Side-chain changes in a minibinder against a DjlA domain protein

The target is a bacterial co-chaperone DjlA N-terminal domain-containing protein.

Target sequence: MNTLNWSKKEFEVYVLLFAAHCNHFESQEEQEYILNRVDENLYNKIHTEVVIDSEETNLNKIQQYLSENDFSQSEKEALIKDIKNVFFADGTVDAIEKKIFALLKKIID

Starting binder sequence: SSPPEELDALIRRAERLIARLGDRADPNVRDLFEWVVRNKHGKNIRRTIALARFVVPLAEQELKNLQ

Here is the predicted structure of the unmutated complex.
């Protein structure tokens, strides 16, 4: 049985880094947004996990954590806002990025 | 398998999942799938594969959520 042994903060960083990874690149602006909100050691640990995991594994871990842990409405809204800020960190968002954001928002809601 | 073969397999998998969803498929999932198909032979095969790998588990979850 695989059990995710994350704090909620580690989960939030994983989701934000997965969102940045879905764009096929992590921009410096996206990285800076995330680094301003977490300890650098935590960032580096979770970043490595996101990159090593396949996209399927990323999504499965996110869904698993959400199913095993309760999030309040305010926690969900905060996470969705952070994902939006990561996607829009450089001020431009293409049509594909908007669709990915809508799908991530749906998974979290 | 080679990148084109992997992409073909992902497209076939996604197509079957979306067909089972029918009209219930999330429009964003369907739109991403259509983009993947349109870009099957495009310049950035790595991005196209990455998007296809994203579409498949999303479509799988939508089927589970309907059960």
């Amino acid at each position: 049985m695989n059990t995710l042994n994350w704090s909620k903060k580690e989960f939030e960083v994983y989701v934000l880094l997965f969102a940045a990874h879905c764009n096929h690149f992590e921009s410096q602006e996206e990285q800076e947004y995330i680094l301003n909100r977490v300890d650098e050691n935590l960032y580096n640990k979770i970043h490595t996990e996101v990159v090593i995991d396949s996209e399927e594994t990323n999504l499965n871990k996110i869904q698993q954590y959400l199913s095993e842990n309760d999030f309040s409405q305010s926690e969900k809204e905060a996470l969705i806002k952070d994902i939006k800020n990561v996607f829009f960190a450089d001020g431009t968002v293409d049509a594909i990025e908007k669709k990915i954001f809508a799908l991530l928002k749906k998974i979290i809601d | 398998s080679s990148p084109p073969e992997e992409l073909d397999a992902l497209i076939r998998r996604a197509e079957r999942l979306i067909a089972r969803l029918g009209d219930r498929a999330d429009p964003n999932v369907r739109d991403l799938f259509e983009w993947v198909v349109r870009n099957k032979h495009g310049k950035n095969i790595r991005r196209t594969i990455a998007l296809a790998r994203f579409v498949v588990p999303l479509a799988e979850q939508e089927l589970k959520n309907l059960q």

All structures and effects described here come from computation and its assessment of the interface, and none from experiment.

Mutant 1. R47M is predicted to impair binding. In the starting binder, Arg47 on helix 3 forms a salt bridge with the target's Asp94. Methionine has no charge to sustain that pairing, but the mutant cannot be placed reliably on the target, so the cause of the decline is uncertain. The starting design remains the current lead.

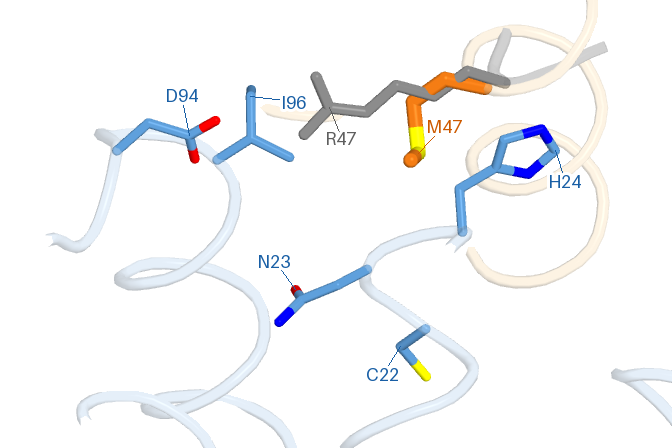
R47M overlaid on the earlier pose, with the old side chain gray, the new one orange, and target residues Cys22, Asn23, His24, Asp94 and Ile96 blue. Only one of the repeated predictions is pictured each time, with dashes for its possible hydrogen bonds; some don't hold up in repeat predictions, and the text doesn't count them.

Mutant 2. Q61L is expected to be a much stronger binder. Gln61, late in helix 3, rests against the target's Gln63; leucine keeps that contact and also reaches the target's Ile107. Replacing a polar amide with a hydrocarbon of similar size probably helps by covering this hydrophobic spot. The mutant becomes the current lead.

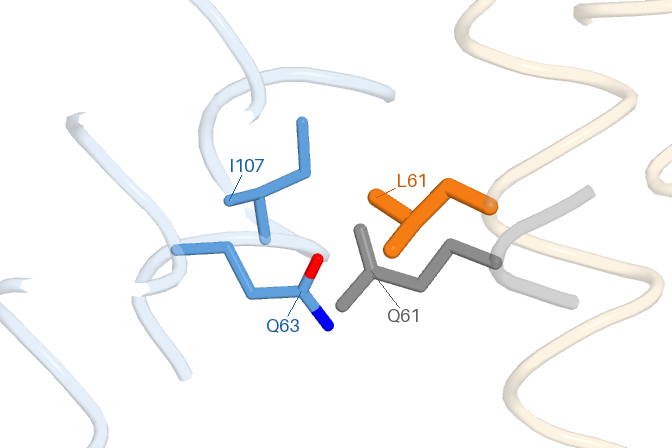
Q61L beside target residues Gln63 and Ile107.

Mutant 3. R47Y ranks about level with the current lead. In the lead's model, binder Arg47 now donates a hydrogen bond to the backbone of target Asn23. Tyrosine gives this up and lies against target Phe25, so aromatic packing may compensate for the lost polar contact. The change is not kept.

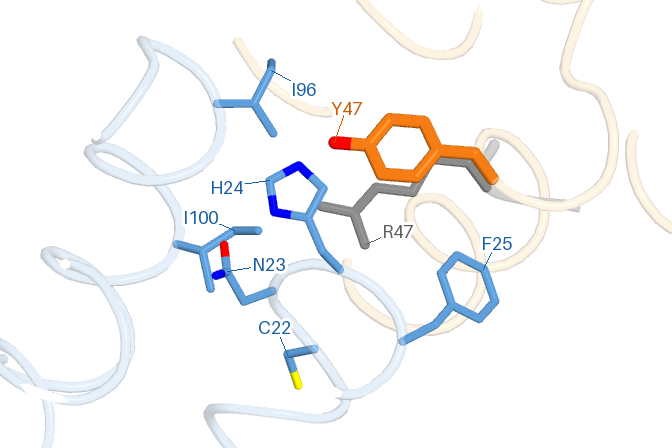
R47Y with nearby target residues, including Asn23 and Phe25.

Mutant 4. D26Y/R47H ranks far lower. In the current lead, the binder's loop residue Asp26 touches target Leu103 and pairs with target Lys106, while Arg47 bonds to the target backbone at Asn23. Tyrosine removes the loop's negative charge, and histidine lacks arginine's reach. No dependable model of the complex emerges, so the new contacts are unknown and neither change can be singled out. Both are dropped.

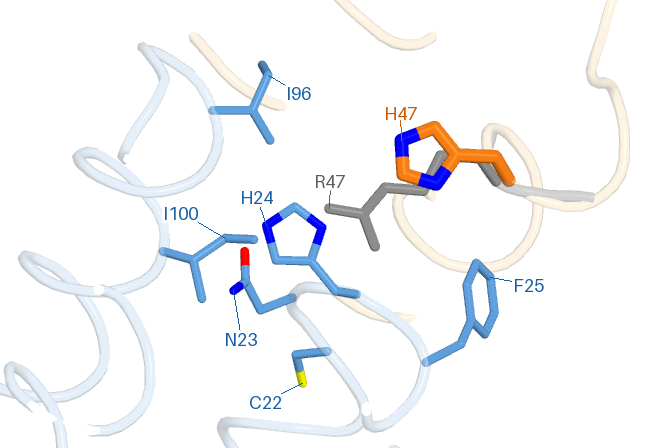
R47H superimposed on the earlier pose, near target residues Cys22, Asn23, His24 and Phe25.

Mutant 5. With R53N, predicted binding weakens. Arg53 on helix 3 lies against the target's Glu55, and asparagine does the same, so the contacts alone do not explain the difference. A long, positively charged side chain plausibly suits this acidic neighbor better than a short, neutral one. Arg53 stays.

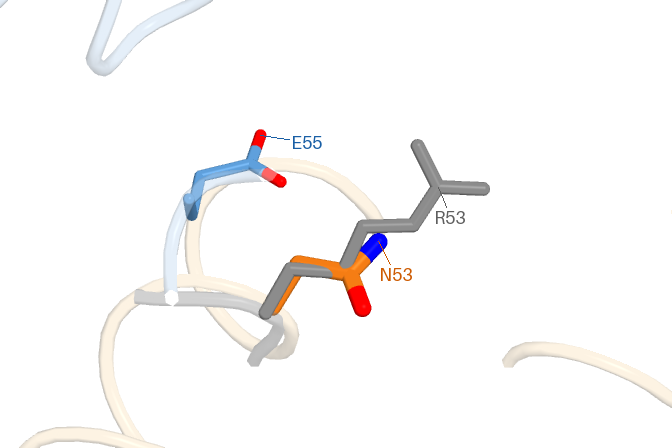
R53N next to target residue Glu55.

Mutant 6. R13G/R47K leaves predicted binding essentially unchanged. Position 13, on helix 1, makes no consistent contact with the target as either arginine or glycine. Lys47 retains a positive charge but loses the hydrogen bond to the backbone of target Asn23, and only grazes target Phe25 and Asp94. That bond again appears dispensable, and the current lead stands.

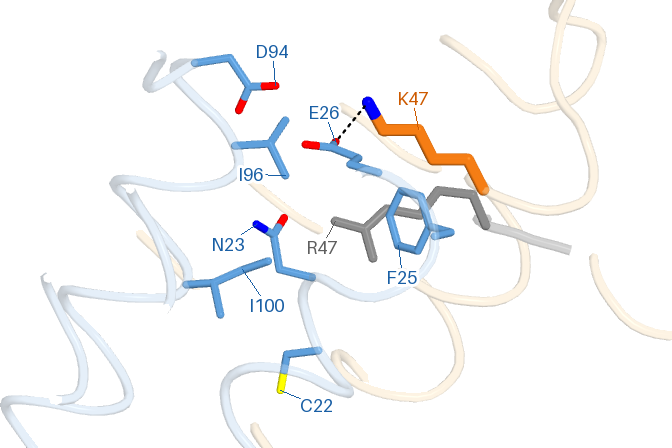
R47K among target residues that include Asn23, Phe25 and Asp94.

Mutant 7. L58V is predicted to improve binding. On helix 3 of the current lead, Leu58 contacts the target's Leu59, whereas valine contacts the target's Leu103. The binder's Phe54, a helical turn away, also gains contact with Leu103. The smaller side chain may let this stretch of helix settle more snugly onto the hydrophobic surface. L58V joins Q61L in the current lead.

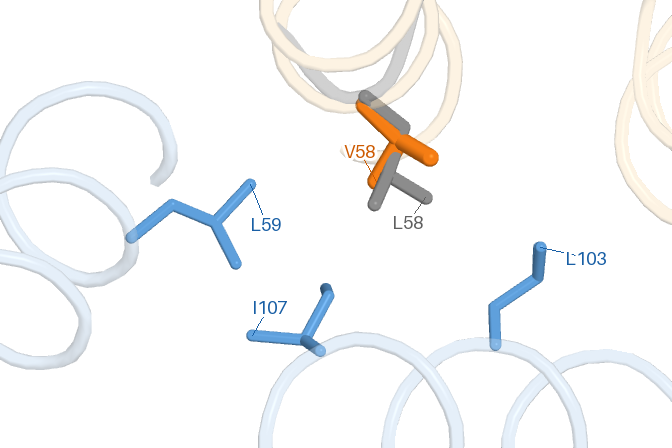
L58V with target residues Leu59, Leu103 and Ile107.

Mutant 8. D26L/W35F is expected to be a far weaker binder. Leu26 touches target Lys106 but loses aspartate's salt bridge to it and the contact with target Leu103. The binder's Glu62 loses its own bridge to Lys106, although its Ala50 picks up target Phe25. On helix 2, Phe35 meets target Ile96 as tryptophan does. Lost charge pairing is a likely cause, but the smaller ring at 35 may contribute. Neither change is kept.

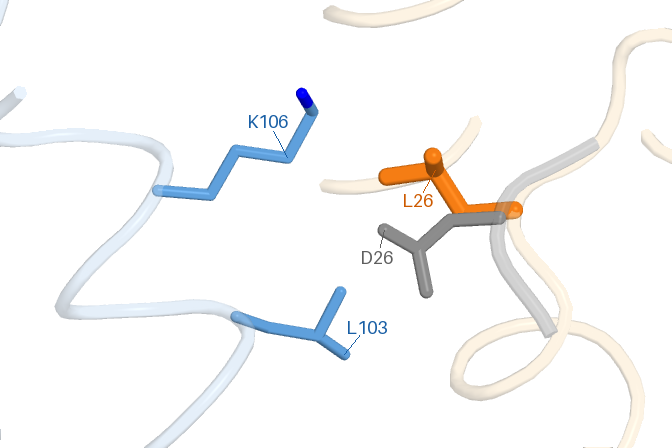
D26L beside target residues Leu103 and Lys106.

Mutant 9. A50M/P57A ranks higher. On helix 3, Ala50 touches target His24, while the longer methionine lies against target Cys22 and Phe25, suitable partners for a flexible, nonpolar side chain. Ala57 keeps proline's contacts with target Glu55 and Glu56 but leaves Leu59. Elsewhere, binder Arg13 gains a salt bridge to target Glu56, and binder Lys64 and Asn65 gain hydrogen bonds to target Asn60 and Gln63, respectively. Fuller packing and a more regular helix without proline could both help; their shares cannot be separated. Both changes enter the current lead.

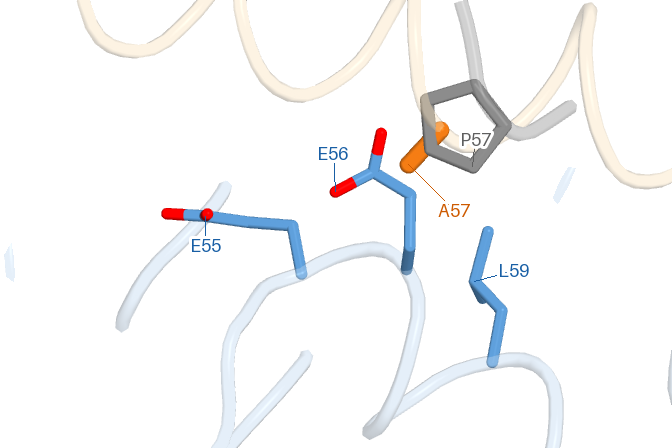
P57A with target residues Glu55, Glu56 and Leu59.

Mutant 10. V29Q makes little difference to the ranking. Glutamine, like valine, contacts the target's Leu103 from helix 2, suggesting that this position can accept a longer, polar side chain. Binder Leu61 gains contact with target Asn60, while binder Glu62 loses its salt bridge to target Lys106. The current lead keeps Val29.

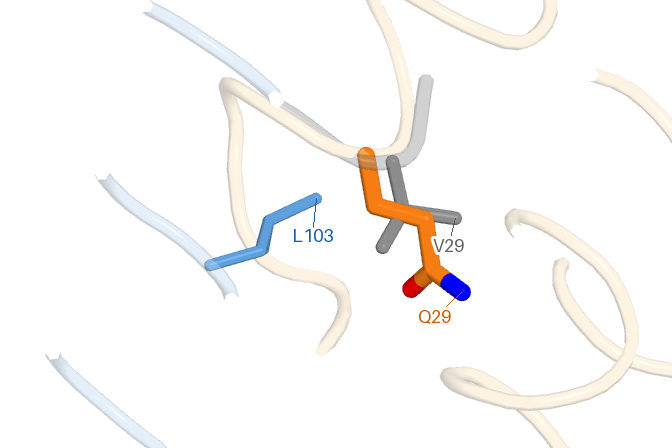
V29Q next to target residue Leu103.

Mutant 11. V58R/E62W is predicted to impair binding severely. Arg58 keeps valine's contacts with target Leu59 and Leu103, reaches Ile107 and hydrogen-bonds to the Leu103 backbone. Trp62 trades glutamate's salt bridge with target Lys106 for glancing contact with Leu103 and Lys106. Placing a charge among hydrophobic side chains may cost more than the added contacts return, though the bulky tryptophan could also be responsible. The pair is discarded.

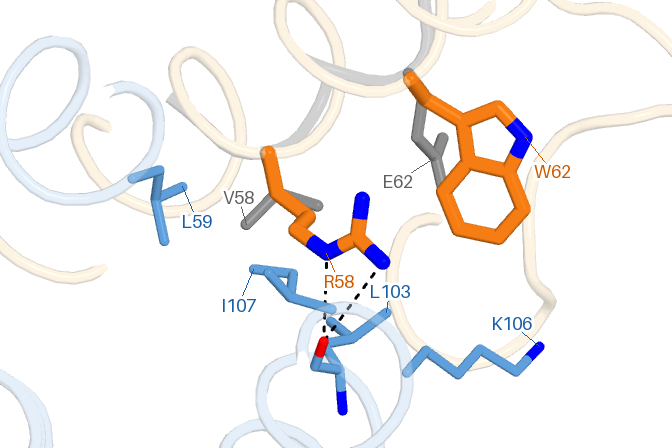
V58R/E62W with target residues Leu59, Leu103, Lys106 and Ile107.

Mutant 12. E62A is expected to bind about as well as the current lead. Alanine makes no lasting target contact, so the salt bridge to target Lys106 disappears, as does the bond between binder Asn65 and target Gln63. Both seem to add little, which suggests that losing the Glu62 bridge does not by itself explain mutant 8 or 11. The change is not adopted.

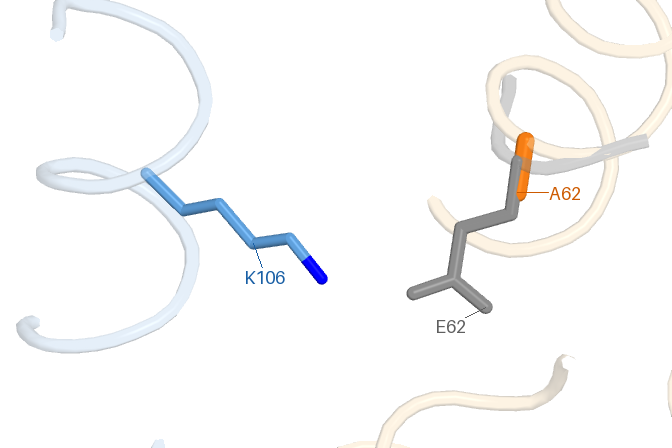
E62A beside target residue Lys106.

Mutant 13. R47L/K64Y ranks far below the current lead. Arg47 here bonds to the target backbone at Cys22 and Asn23, whereas leucine merely brushes target Phe25. Near the end of helix 3, Tyr64 loses lysine's hydrogen bond to target Asn60 and finds no stable replacement. Releasing polar contacts at both ends of the helix may be costly, but neither change is tested alone. Both are set aside.

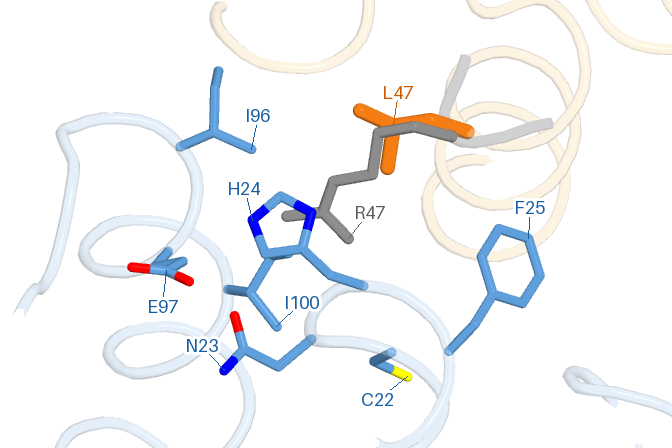
R47L with nearby target residues, including Cys22, Asn23 and Phe25.

Mutant 14. For R46P/R47D, predicted binding holds roughly steady. Binder position 46 only skims target Phe25, as either arginine or proline. Asp47 exchanges the bonds to the target backbone for packing against Phe25, and binder Met50 loses contact with target Cys22. Tolerance of a charge reversal suggests that position 47 need not be positive. The current lead is unchanged.

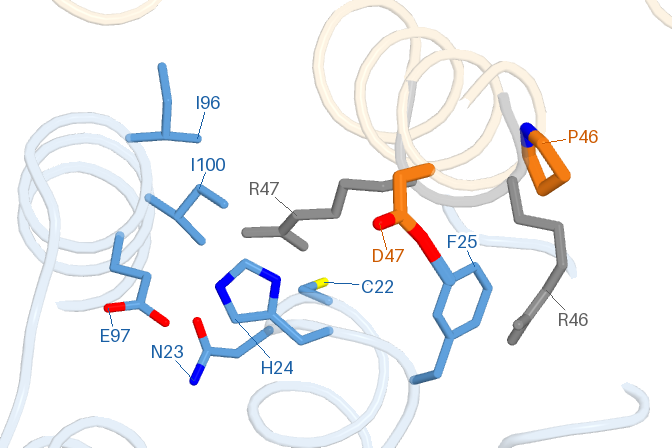
R46P/R47D near target residues Cys22, Asn23, His24 and Phe25.

Mutant 15. A57K gives a much weaker predicted binder. Alanine sits against target Glu55 and Glu56, but lysine pairs with neither acid, instead contacting target Leu59 and hydrogen-bonding to Asn60. Binder Arg53 gains a salt bridge to Glu55 as binder Arg13 loses its bridge to Glu56. The binder's Leu51 also leaves target Ile96, and its Phe54 trades target Cys22 for Leu59. The long side chain appears to disturb the seating of helix 3, and Ala57 is retained.

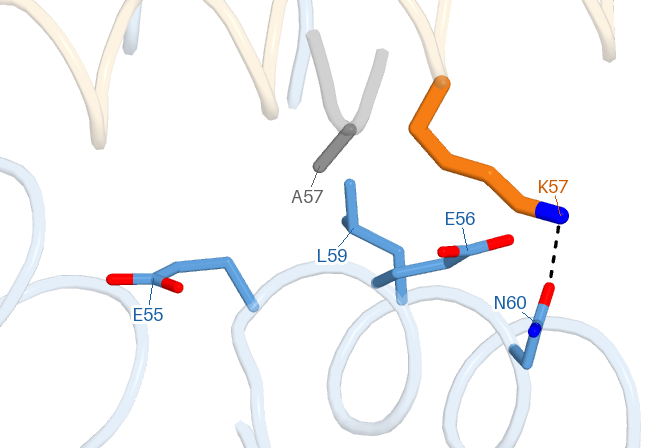
A57K with target residues Glu55, Glu56, Leu59 and Asn60.

Mutant 16. R53I is predicted to impair binding greatly. Isoleucine keeps arginine's contact with target Glu55 and adds Glu56, but the binder moves on the target. Its Arg46 now pairs with Glu55, and its Phe54 and Val58 reach target Ile107. In return, binder Arg13, Asp26 and Leu32 part from target Glu56, Leu103 and Ile96, respectively. As with R53N, this acidic patch seems to prefer arginine to a shorter, neutral residue. The change is rejected.

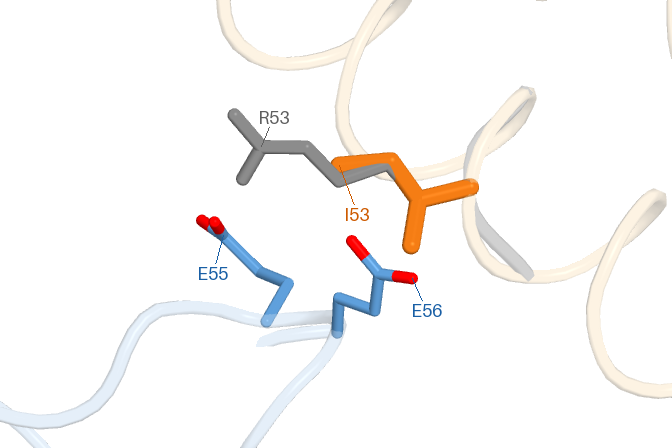
R53I near target residues Glu55 and Glu56, with the old binder overlaid on the new pose.

Mutant 17. D31L/L61Y ranks lower. On helix 2, Leu31 still touches target Lys99 but cannot form aspartate's salt bridge with it. Tyr61 keeps leucine's contacts with target Gln63 and Ile107 and loses that with Leu59. It also hydrogen-bonds to Gln63, while binder Asn65 ceases to do so. The missing charge pair, the altered packing or both could account for the decline. Neither change is carried forward.

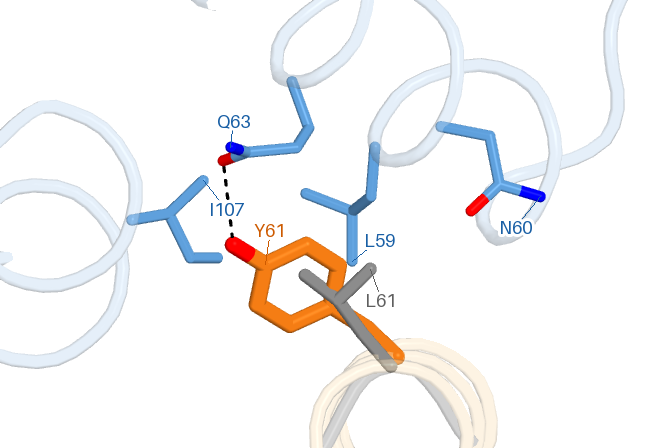
L61Y with target residues Leu59, Asn60, Gln63 and Ile107.

Mutant 18. K64F has a roughly neutral effect on predicted binding. Phenylalanine gives up lysine's hydrogen bond to target Asn60 and makes only faint contact with target Gln63, while binder Glu60 comes to rest against target Glu56. The bond from position 64 therefore looks expendable and is unlikely to explain mutant 13 alone. Lys64 remains in the current lead.

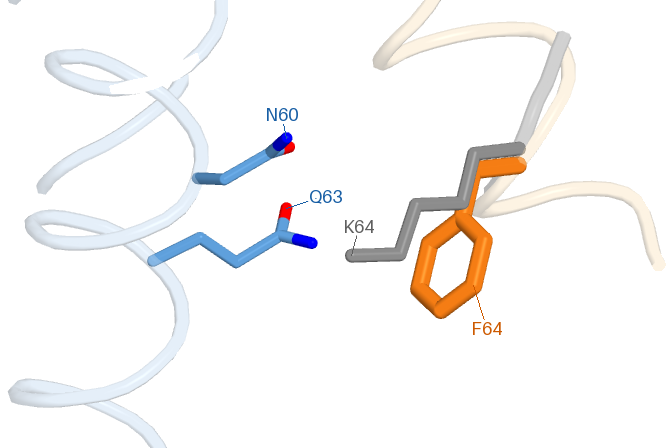
K64F beside target residues Asn60 and Gln63.

Mutant 19. W35V/F54W is expected to be a weaker binder. Phe54 occupies a hydrophobic site formed by the target's Phe18, Cys22, Ile100, Leu103 and Leu104; tryptophan keeps these partners and adds Leu59. Val35 still meets target Ile96, with a much smaller side chain. No lost contact explains the result, though crowding at 54 or thinner coverage at 35 might. The pair is not kept.

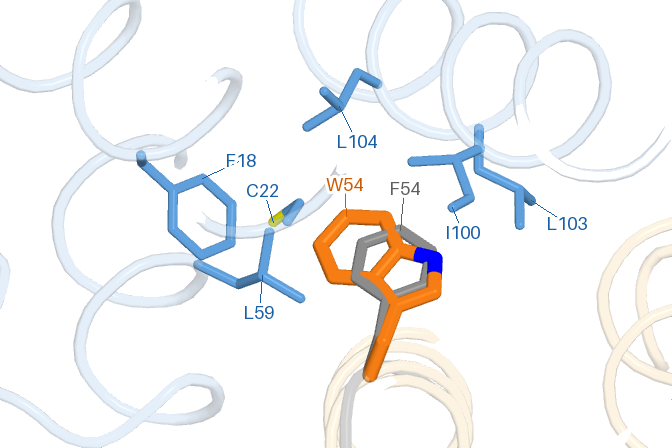
F54W among target residues Phe18, Cys22, Leu59, Ile100, Leu103 and Leu104.

The best design overall is mutant 9, which carries A50M/P57A/L58V/Q61L. It ranks far above the starting binder, and its interface is predicted with confidence.

Final binder sequence: SSPPEELDALIRRAERLIARLGDRADPNVRDLFEWVVRNKHGKNIRRTIMLARFVVAVAELELKNLQ

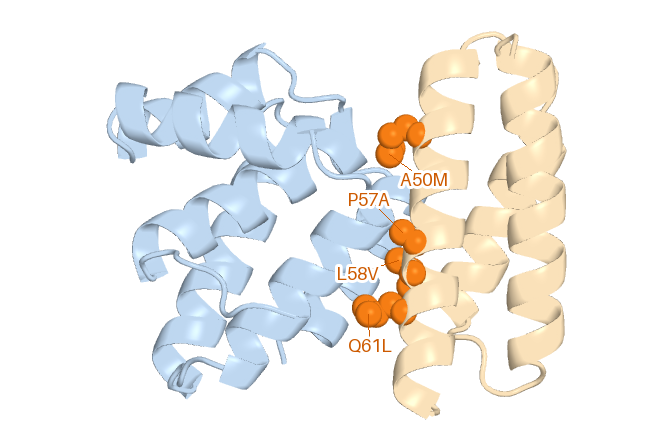
The final complex, with the target pale blue, the binder pale orange and the side chains that differ from the start as orange spheres.

Against this target, the predictions favor a binder whose helix 3 presents a closely fitted hydrophobic face. Binder Phe54 lies at its center, with Leu51 on target Ile96 and Ile100. Leucine at 61, reaching target Ile107, gives the largest predicted gain, and valine is preferred to leucine at 58. Methionine at 50 and a small alanine at 57 are favored as a pair. From helix 2, binder Leu32 and Trp35 extend the nonpolar surface over target Ile96.

Around this face, the predictions favor complementary charges, most clearly arginine at 53 beside target Glu55. Binder Asp26 and Asp31, paired with target Lys106 and Lys99, also seem worth keeping, although that evidence comes from double mutants. Binder positions 29, 62 and 64 each tolerate a substitution. Position 47 accepts tyrosine, and lysine or aspartate within double mutants, but methionine ranks lower, and the pairs containing histidine or leucine rank far lower.

The changes to avoid, according to the predictions, are lysine at 57 and a shorter, neutral residue at 53. Arginine at 58, larger aromatic rings at 54, 61 or 62, and smaller residues at 35 also call for caution, though each appears only alongside another change. Throughout, side chains matched to their surroundings in size and polarity tend to fare better than those that simply touch more of the target.